The target is a 3-hydroxyacyl-ACP dehydratase from Bacteroidota.

Target sequence: MEYEFIVEINPDDTLFQGHFPGRPVLPGVCTIQIVKECICSVLGKDLHFMNISQCKFIGMVDPQIDNRLTITFSYKNDEEQKTMVNASVSNADRVVSKIKAALV

Starting antibody Fv (heavy chain H: and light chain L:, each numbered sequentially; target residues carry no prefix): VH: QVQLVQSGAEVKKPGASVKVSCKASGYFSRLSYMTWVRQAPGQGLEWMGWISYYNGNTNYAQRLQGRVTMTTDTSTSTAYMELRSLRSDDTAVYYCARTSLIYGRGGGLQDHPWGQGTLVTVSS VL: DIQMTQSPSSLSASVGDRVTITCRASQSIGTSLNWYQQKPGKAPKLLISAADILDSGVPSRFSGSGSGTDFTLTISSLQPDDFATYYCQQYYGSPWTFGQGTKLEIK

Predicted structure:
């Protein structure tokens, strides 16, 4: 089953202001954390990454220009109580990140 | 399902301080904010500020700058708002509200609870 | 500060009516706008976030639209439970200002 979330970055929070002068760019670690929080919201529990087998950052996110992300993911639980996740992060135009991970 | 429970009503004299607590139950995203909003009797809503659960960043309404402090205690799942140098026009109901930046489509995965409100009366 | 102006300030309507409440920002706020419902003696309740995203458990007769400076809350067919005061709020920039409110009363 595939889940979809819209995540709105708080443009007023300096956490999301990036590393480029005069133009904030969402740090990749924030993107990973956003995906985790979406997964935890679906499962209703506080999971942690056990490993991240794939993490691609295909495009930049500037919250001052477009502060909306669409997170789509699917998951399955294995026999060891691990949650295996395949996630995509998109803005209005394109996929900007892809993540495959195991959470516990 | 997720609830915010605030501390009880308080009566204060001008010049005093008040510290309102807001205790959360249930799971919340760490990428969320506790927002404080007040409402004077018969009036509209006034935003006071927010505090980030991720890193403790704060942002306060400028008219309250220097008088307000917002904090969190993650060990007790409790947020606090302290307003100092109280004046009679600070008489209001004070609300906490948790703002998540995560919105689900086609499901009830968003949760933006408000506390029940805390009446603070400032009178001489 | 970004000012939020609601229209009308009050409105009388009958059950079954279509109601439109508007909110205008003094500068562009993109889609960073919430709509709240508040009944006397109760905390506000979030109805719409990000201008057009219906919050969980909110009836589908509520909808939001707009971007930039002009925003609309629509109730397609009023129910008795909908008589309340409605607020818009921008969260584009500090302070996260509210509109002055629109009181919706039964006619």
């Amino acid at each position: 089953m595939e889940y979809e979330f819209i995540v709105e970055i708080n443009p007023d929070d300096t956490l999301f202001q990036g590393h480029f002068p005069g133009r904030p760019v969402l740090p990749g670690v924030c993107t990973i954390q956003i995906v985790k929080e979406c997964i935890c919201s679906v499962l209703g529990k506080d999971l942690h990454f056990m490993n991240i087998s794939q993490c691609k950052f295909i495009g930049m996110v500037d919250p001052q220009i477009d502060n909306r992300l669409t997170i789509t993911f699917s998951y399955k639980n294995d026999e060891e109580q691990k949650t295996m996740v395949n996630a995509s992060v998109s803005n209005a135009d394109r996929v900007v990140s892809k993540i495959k991970a195991a959470l516990v | 399902q997720v609830q915010l429970v605030q501390s009880g009503a308080e009566v204060k004299k001008p010049g005093a301080s008040v510290k309102v607590s807001c205790k959360a139950s249930g799971y919340f995203s760490r990428l969320s904010y506790m927002t404080w909003v007040r409402q004077a009797p018969g009036q509209g809503l006034e935003w006071m500020g927010w505090i980030s659960y991720y890193n403790g960043n704060t942002n306060y309404a400028q008219r309250l700058q220097g008088r307000v402090t917002m904090t969190t205690d993650t060990s007790t799942s409790t947020a606090y708002m302290e307003l100092r140098s109280l004046r009679s026009d600070d008489t209001a109901v004070y609300y906490c509200a948790r703002t998540s930046l995560i919105y689900g489509r086609g499901g009830g995965l968003q949760d933006h609870p408000w506390g029940q409100g805390t009446l603070v009366t400032v009178s001489s | 500060d970004i000012q939020m102006t609601q229209s009308p300030s009050s409105l009388s309507a009958s059950v079954g009516d279509r109601v439109t409440i508007t909110c205008r920002a003094s500068q562009s706020i993109g889609t960073s706008l919430n709509w709240y419902q508040q009944k006397p003696g109760k905390a506000p309740k979030l109805l719409i976030s990000a201008a057009d995203i219906l919050d969980s458990g909110v009836p589908s007769r509520f909808s939001g639209s707009g971007s930039g400076t002009d925003f609309t809350l629509t109730i397609s067919s009023l129910q008795p439970d909908d008589f309340a005061t409605y607020y818009c709020q921008q969260y584009y920039g500090s302070p996260w200002t509210f509109g002055q409110g629109t009181k919706l009363e039964i006619k």

Every structure and outcome here is a computed prediction, and none has been tested in the laboratory.

## Mutant 1

What does H:G104A do in CDR-H3?

It scores about level with the starting design, which remains the incumbent. H:Gly104 only grazes target Glu4 and Phe5, whereas the methyl group of alanine rests against Phe5. Elsewhere, H:Tyr27 loses contact with Asp46. There appears to be room for a small side chain here, but no net reward for it.

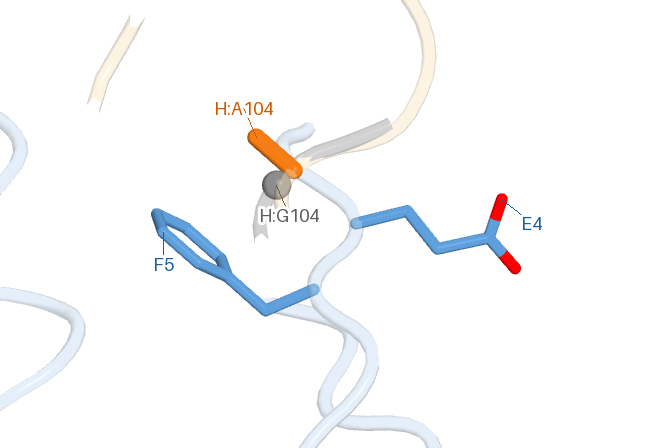
H:G104A near Glu4 and Phe5, with the old side chain in gray, the new one in orange and target residues in blue. Only one of the repeated predictions is pictured each time, with dashes for its possible hydrogen bonds; the text goes by what most predictions agree on, which may be fewer bonds.

## Mutant 2

How does L:S32Y, in CDR-L1, compare?

The score is essentially unchanged, and the substitution is not kept. L:Ser32 hydrogen-bonds to Glu8 on a target strand. The much larger tyrosine lies against Glu8, Pro11 and Asn67 and hydrogen-bonds to the backbone of Ile9, while H:Tyr103 picks up a hydrogen bond to Glu8. The contacts do not explain why this broader footprint brings no gain.

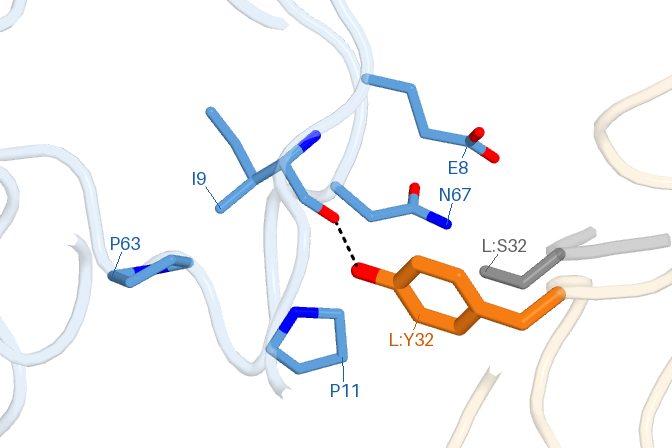
L:S32Y with target Glu8, Ile9, Pro11 and Asn67.

## Mutant 3

What follows from H:Y27N in CDR-H1?

The mutant ties with the incumbent, which stays. H:Tyr27 hydrogen-bonds to Glu37 on a target helix and leans on Cys40 and Asp46, but the shorter asparagine makes no lasting contact. L:Thr31 gains a hydrogen bond to Glu8. Either that compensates, or the tyrosine contributes little.

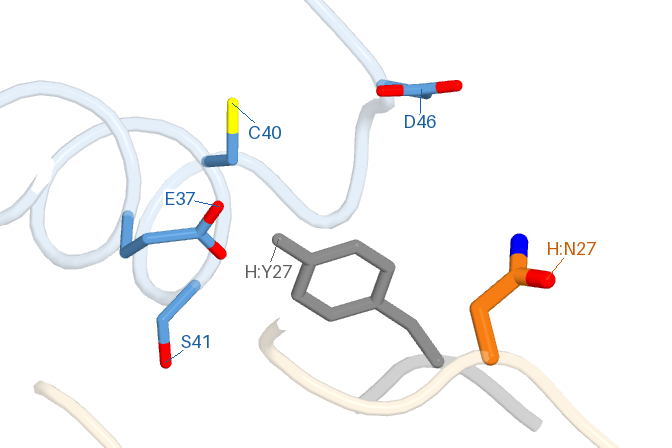
H:Y27N with target Glu37, Cys40 and Asp46.

## Mutant 4

How does the design respond to H:L31E, also in CDR-H1?

It performs about as before in silico, so leucine is retained. H:Leu31 sits against Gln33, Ile34 and Glu37 of the helix, and glutamate keeps only Ile34. H:Tyr27 also comes away from Cys40 and Asp46, and H:Ile102 from Cys38. An acid near Glu37 might be expected to cost something, yet this part of the interface seems forgiving.

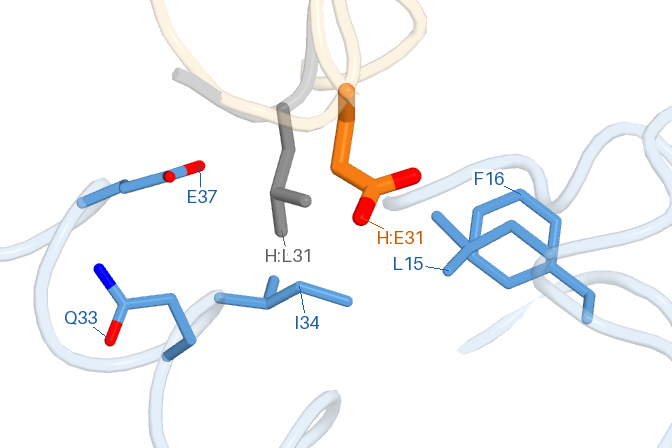
H:L31E with target Gln33, Ile34 and Glu37.

## Mutant 5

What happens with H:Y27R + H:G104I + L:A50E?

This mutant scores below the incumbent and is dropped. It has no reliable modelled pose, so only the old contacts can guide an explanation. Arginine replaces the tyrosine beside Glu37, a bulky isoleucine replaces the glycine near Glu4 and Phe5, and glutamate replaces a CDR-L2 alanine at the fringe of Glu8 and Arg68. Crowding in CDR-H3 or repulsion from Glu8 is plausible, but no single substitution can be blamed.

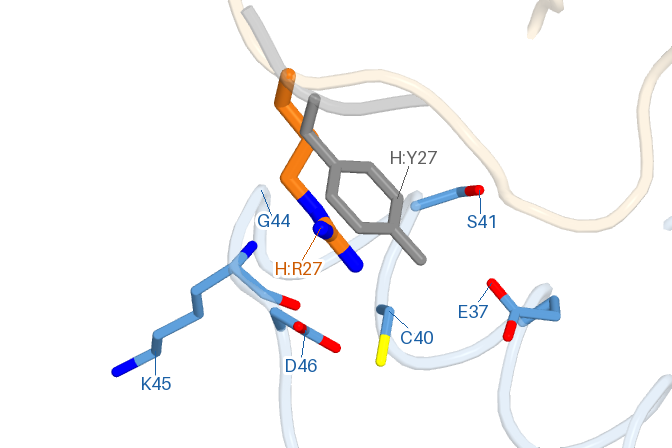
H:Y27R with target Glu37, Cys40 and Asp46, the mutant laid onto the earlier design's pose.

## Mutant 6

What is the effect of H:Y33N in CDR-H1?

It underperforms in silico, and the tyrosine stays. H:Tyr33 lies against Asn10 and Asp13 in a target loop and hydrogen-bonds to Asp13. With asparagine, the binder cannot be placed with confidence. Asparagine can form hydrogen bonds too, so the loss probably reflects the missing reach and flat surface of the ring.

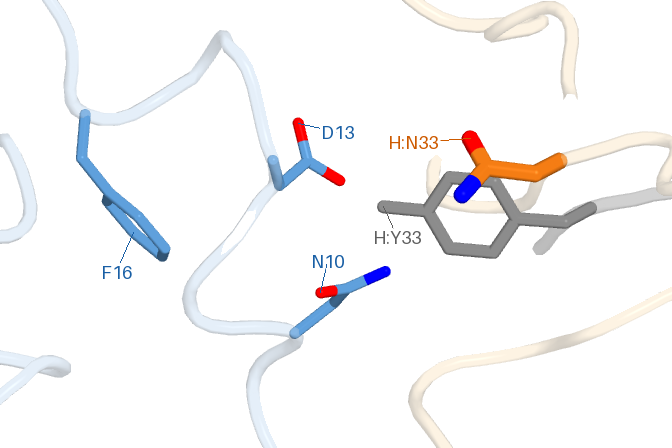
H:Y33N with target Asn10, Asp13 and Phe16.

## Mutant 7

Where does H:Y27E + H:L101F + H:L109M land?

It is far inferior by the score and is discarded, with no dependable pose to inspect. In the incumbent, H:Leu101 of CDR-H3 pairs its backbone with that of Glu8 and nestles against Glu8 and Asn10, while H:Leu109 only brushes Phe5 and Ser41. A rigid phenyl ring at 101 could disturb the pairing, and glutamate at 27 brings negative charge toward Glu37 and Asp46. These possibilities cannot be separated from each other or from the effect of methionine.

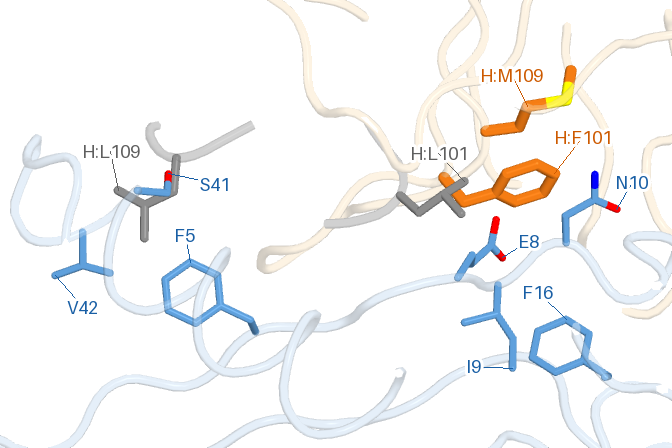
H:L101F + H:L109M with target Phe5, Glu8, Asn10 and Ser41.

## Mutant 8

Does H:S29N, in CDR-H1, move the score?

Not appreciably, and the incumbent stands. The hydroxyl of H:Ser29 hydrogen-bonds to Glu37, whereas asparagine simply rests against that residue. This suggests that the hydrogen bond is worth little, as is common where water can take its place.

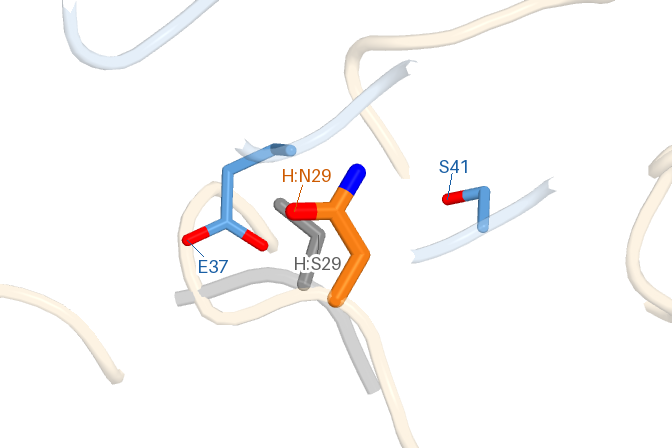
H:S29N with target Glu37 and Ser41.

## Mutant 9

How does H:Y27S fare?

It comes out even with the incumbent and is not adopted. Like asparagine, serine gives up the tyrosine's contacts with Glu37, Cys40 and Asp46, and this time no new contact appears elsewhere. The ring at this position looks dispensable.

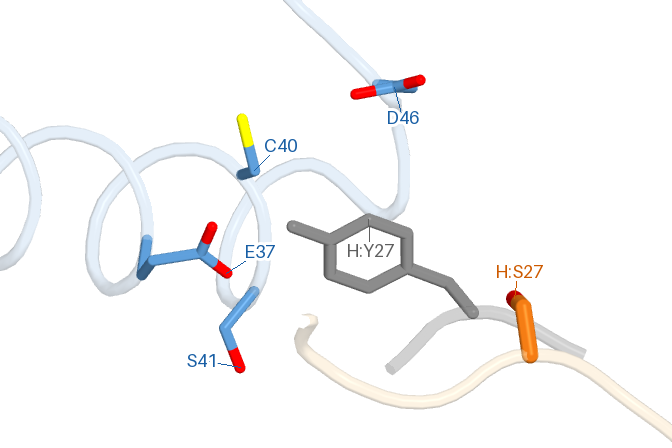
H:Y27S with target Glu37, Cys40 and Asp46.

## Mutant 10

What comes of H:R105P in CDR-H3?

It outperforms the incumbent by a wide margin in silico and takes its place. H:Arg105 makes a backbone-to-backbone hydrogen bond with Glu4 and touches Ile6. Proline instead presses on the Phe5 ring, and its backbone hydrogen-bonds to Ser41 on the helix. H:Leu109 now settles against Ser41 and H:Tyr103 hydrogen-bonds to Glu8, while H:Tyr27 lets go of Glu37, Cys40 and Asp46.

Proline restricts the backbone and offers a compact nonpolar surface. It may hold the loop in a shape that reaches both strand and helix, which seems to matter more than giving up a positive charge against this acidic site.

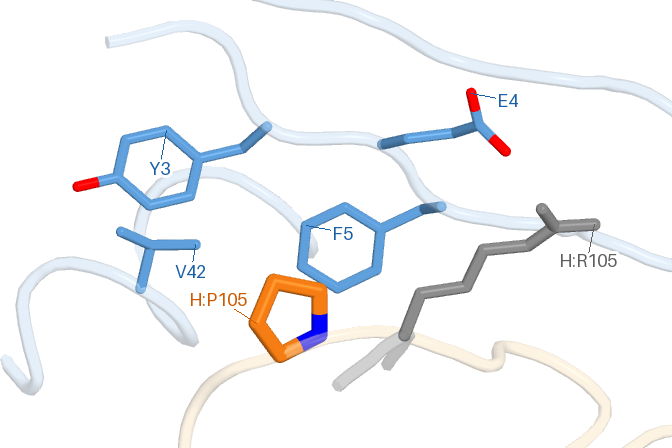
H:R105P with target Tyr3, Glu4 and Phe5, the old binder laid onto the new pose.

## Mutant 11

With proline in place, what does H:N57D + H:G104A + H:L109T do?

The mutant falls far below the incumbent, yields no trustworthy pose and is set aside. H:Asn57 in CDR-H2 hydrogen-bonds to Asp13 and Thr14. Aspartate has no side-chain hydrogen to donate and would put like charges together, making it a reasonable suspect. However, threonine also alters the residue lying on Ser41, and alanine at 104, neutral earlier, now sits next to a proline. The cause remains open.

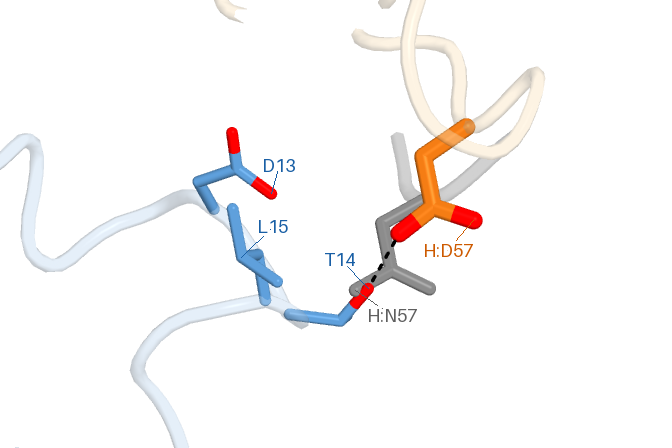
H:N57D with target Asp13, Thr14 and Leu15.

## Mutant 12

How does H:S29G + H:Y103H + H:L109A compare?

It is superior by the score and becomes the incumbent, carrying all three substitutions forward. Glycine at 29 drops the hydrogen bond to Glu37 and hardly meets it. H:His103 preserves what tyrosine did, pairing its backbone with Ile6, lying against Ile6 and Glu8, and hydrogen-bonding to Glu8. H:Ala109 trades leucine's packing on Ser41 for a backbone hydrogen bond, perhaps because a smaller side chain lets the loop approach. H:Leu31 loses Gln33, and H:Tyr54 loses Leu15. This mutant alone cannot show which substitution earns the gain.

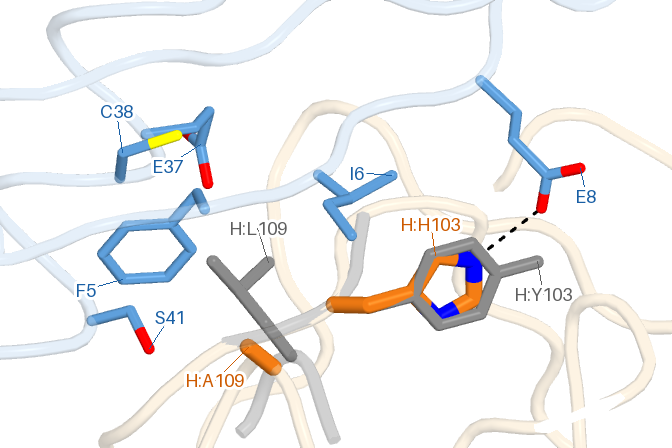
H:Y103H + H:L109A with target Ile6, Glu8 and Ser41.

## Mutant 13

What if H:G29S puts the serine back?

The reversion underperforms in silico, so glycine stays. Serine restores the hydrogen bond to Glu37, H:Leu31 regains Gln33, and H:Tyr54 touches Leu15 and Gln33. Added contact thus accompanies a lower score, and glycine is the preferred residue in this background. It may allow a CDR-H1 backbone shape that serine disfavors, though the contacts do not establish this.

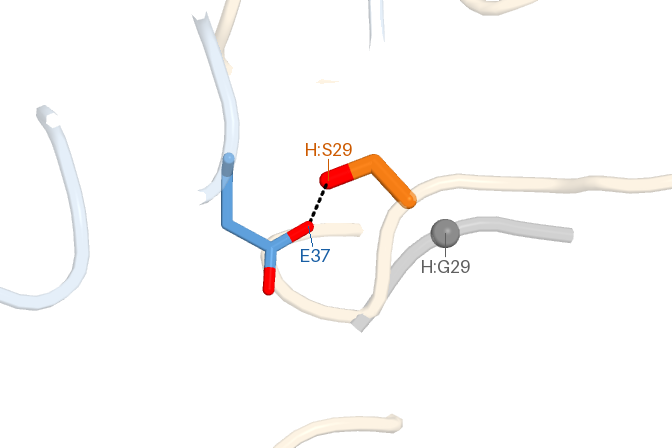
H:G29S with target Glu37.

## Mutant 14

How does H:I102L, a swap of isomers in CDR-H3, turn out?

It scores far below the incumbent and is rejected. H:Ile102 fits between strand and helix, against Phe5, Val7 and Glu37. Leucine keeps Phe5 and Glu37 but exchanges Val7 for Cys38. Farther away, H:Tyr33 loses its hydrogen bond to Asn10 and its packing on Asn10 and Asp13. Gains by H:Leu31 on Gln33, H:Tyr54 on Leu15 and L:Thr31 on Glu8 do not make up the difference.

Isoleucine branches next to the backbone and favors the extended shape used in strand pairing. Moving that branch probably changes how the whole loop is seated.

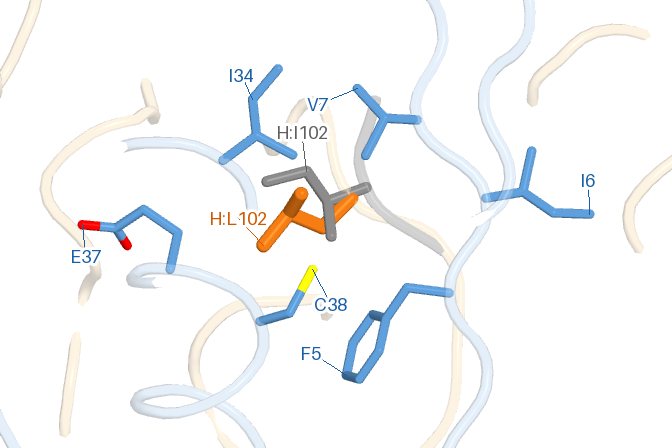
H:I102L with target Phe5, Val7, Glu37 and Cys38.

## Mutant 15

What does H:G29S + H:I102L + L:G30R produce?

By the score it is far inferior, and the incumbent holds. In CDR-L1, where glycine made no stable contact, L:Arg30 hydrogen-bonds to the backbone of Pro63 and Gln64 and lies along Gln64. H:Ser29 again bonds to Glu37, and H:Leu102 adds Cys38 while keeping Phe5, Val7 and Glu37. H:Leu101 shifts from Asn10 to Phe16, H:Pro105 leaves Phe5, and H:Tyr54 regains Leu15.

Both heavy-chain substitutions lose on their own, and arginine does not rescue them. Since Val7 is retained here, that contact alone is unlikely to explain the preference for isoleucine.

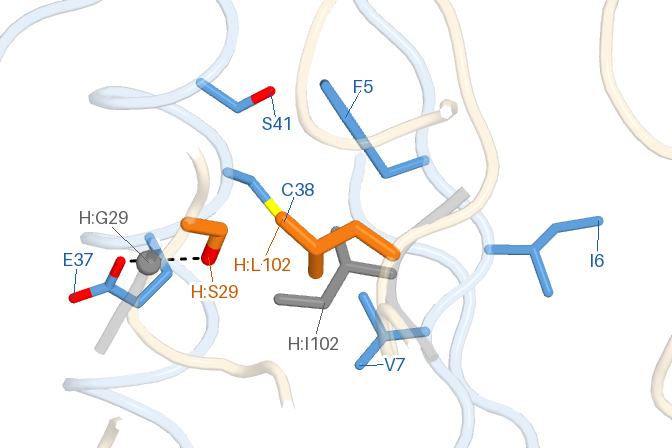
H:I102L + H:G29S with target Phe5, Val7, Glu37 and Cys38.

## Across the mutants

Which design is best overall?

Mutant 12, which differs from the start by H:S29G + H:Y103H + H:R105P + H:L109A, scores far above the starting design. Its interface is predicted with moderate confidence.

Final sequence: VH: QVQLVQSGAEVKKPGASVKVSCKASGYFGRLSYMTWVRQAPGQGLEWMGWISYYNGNTNYAQRLQGRVTMTTDTSTSTAYMELRSLRSDDTAVYYCARTSLIHGPGGGAQDHPWGQGTLVTVSS VL: DIQMTQSPSSLSASVGDRVTITCRASQSIGTSLNWYQQKPGKAPKLLISAADILDSGVPSRFSGSGSGTDFTLTISSLQPDDFATYYCQQYYGSPWTFGQGTKLEIK

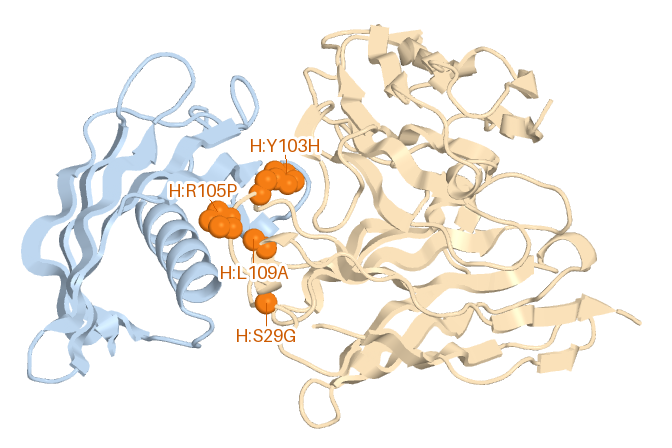
The final complex, with the target in pale blue, the binder in pale orange and side chains that differ from the start as orange spheres.

What does this target want from a binder?

The predictions favor a CDR-H3 that runs along the target's strand, with H:Leu101 and H:His103 pairing their backbones with Glu8 and Ile6. Between them, position 102 wants isoleucine against Phe5 and Val7. Proline at 105, resting on Tyr3 and Phe5, gives the largest gain traceable to a single substitution. Histidine or tyrosine at 103 can hydrogen-bond to Glu8, as L:Tyr91 does, and alanine at 109 is compatible with a backbone bond to Ser41.

Around Asn10 to Thr14, the favored design offers aromatic surfaces and uncharged hydrogen-bonding groups: H:Tyr33 on Asn10 and Asp13, H:Trp50 on Asp12 and Asp13, and H:Asn57 on Asp13 and Thr14. Facing the helix, glycine is preferred to serine at H:29, while H:27 and H:31 tolerate some polar replacements.

The predictions argue against leucine at H:102 and asparagine at H:33. More bulk at H:101 or H:104, and new acids near Glu8 or Asp13, also deserve caution, although these appear only in combinations. Extra contacts at the rim are a poor guide, and the seating of CDR-H3 appears to count for more.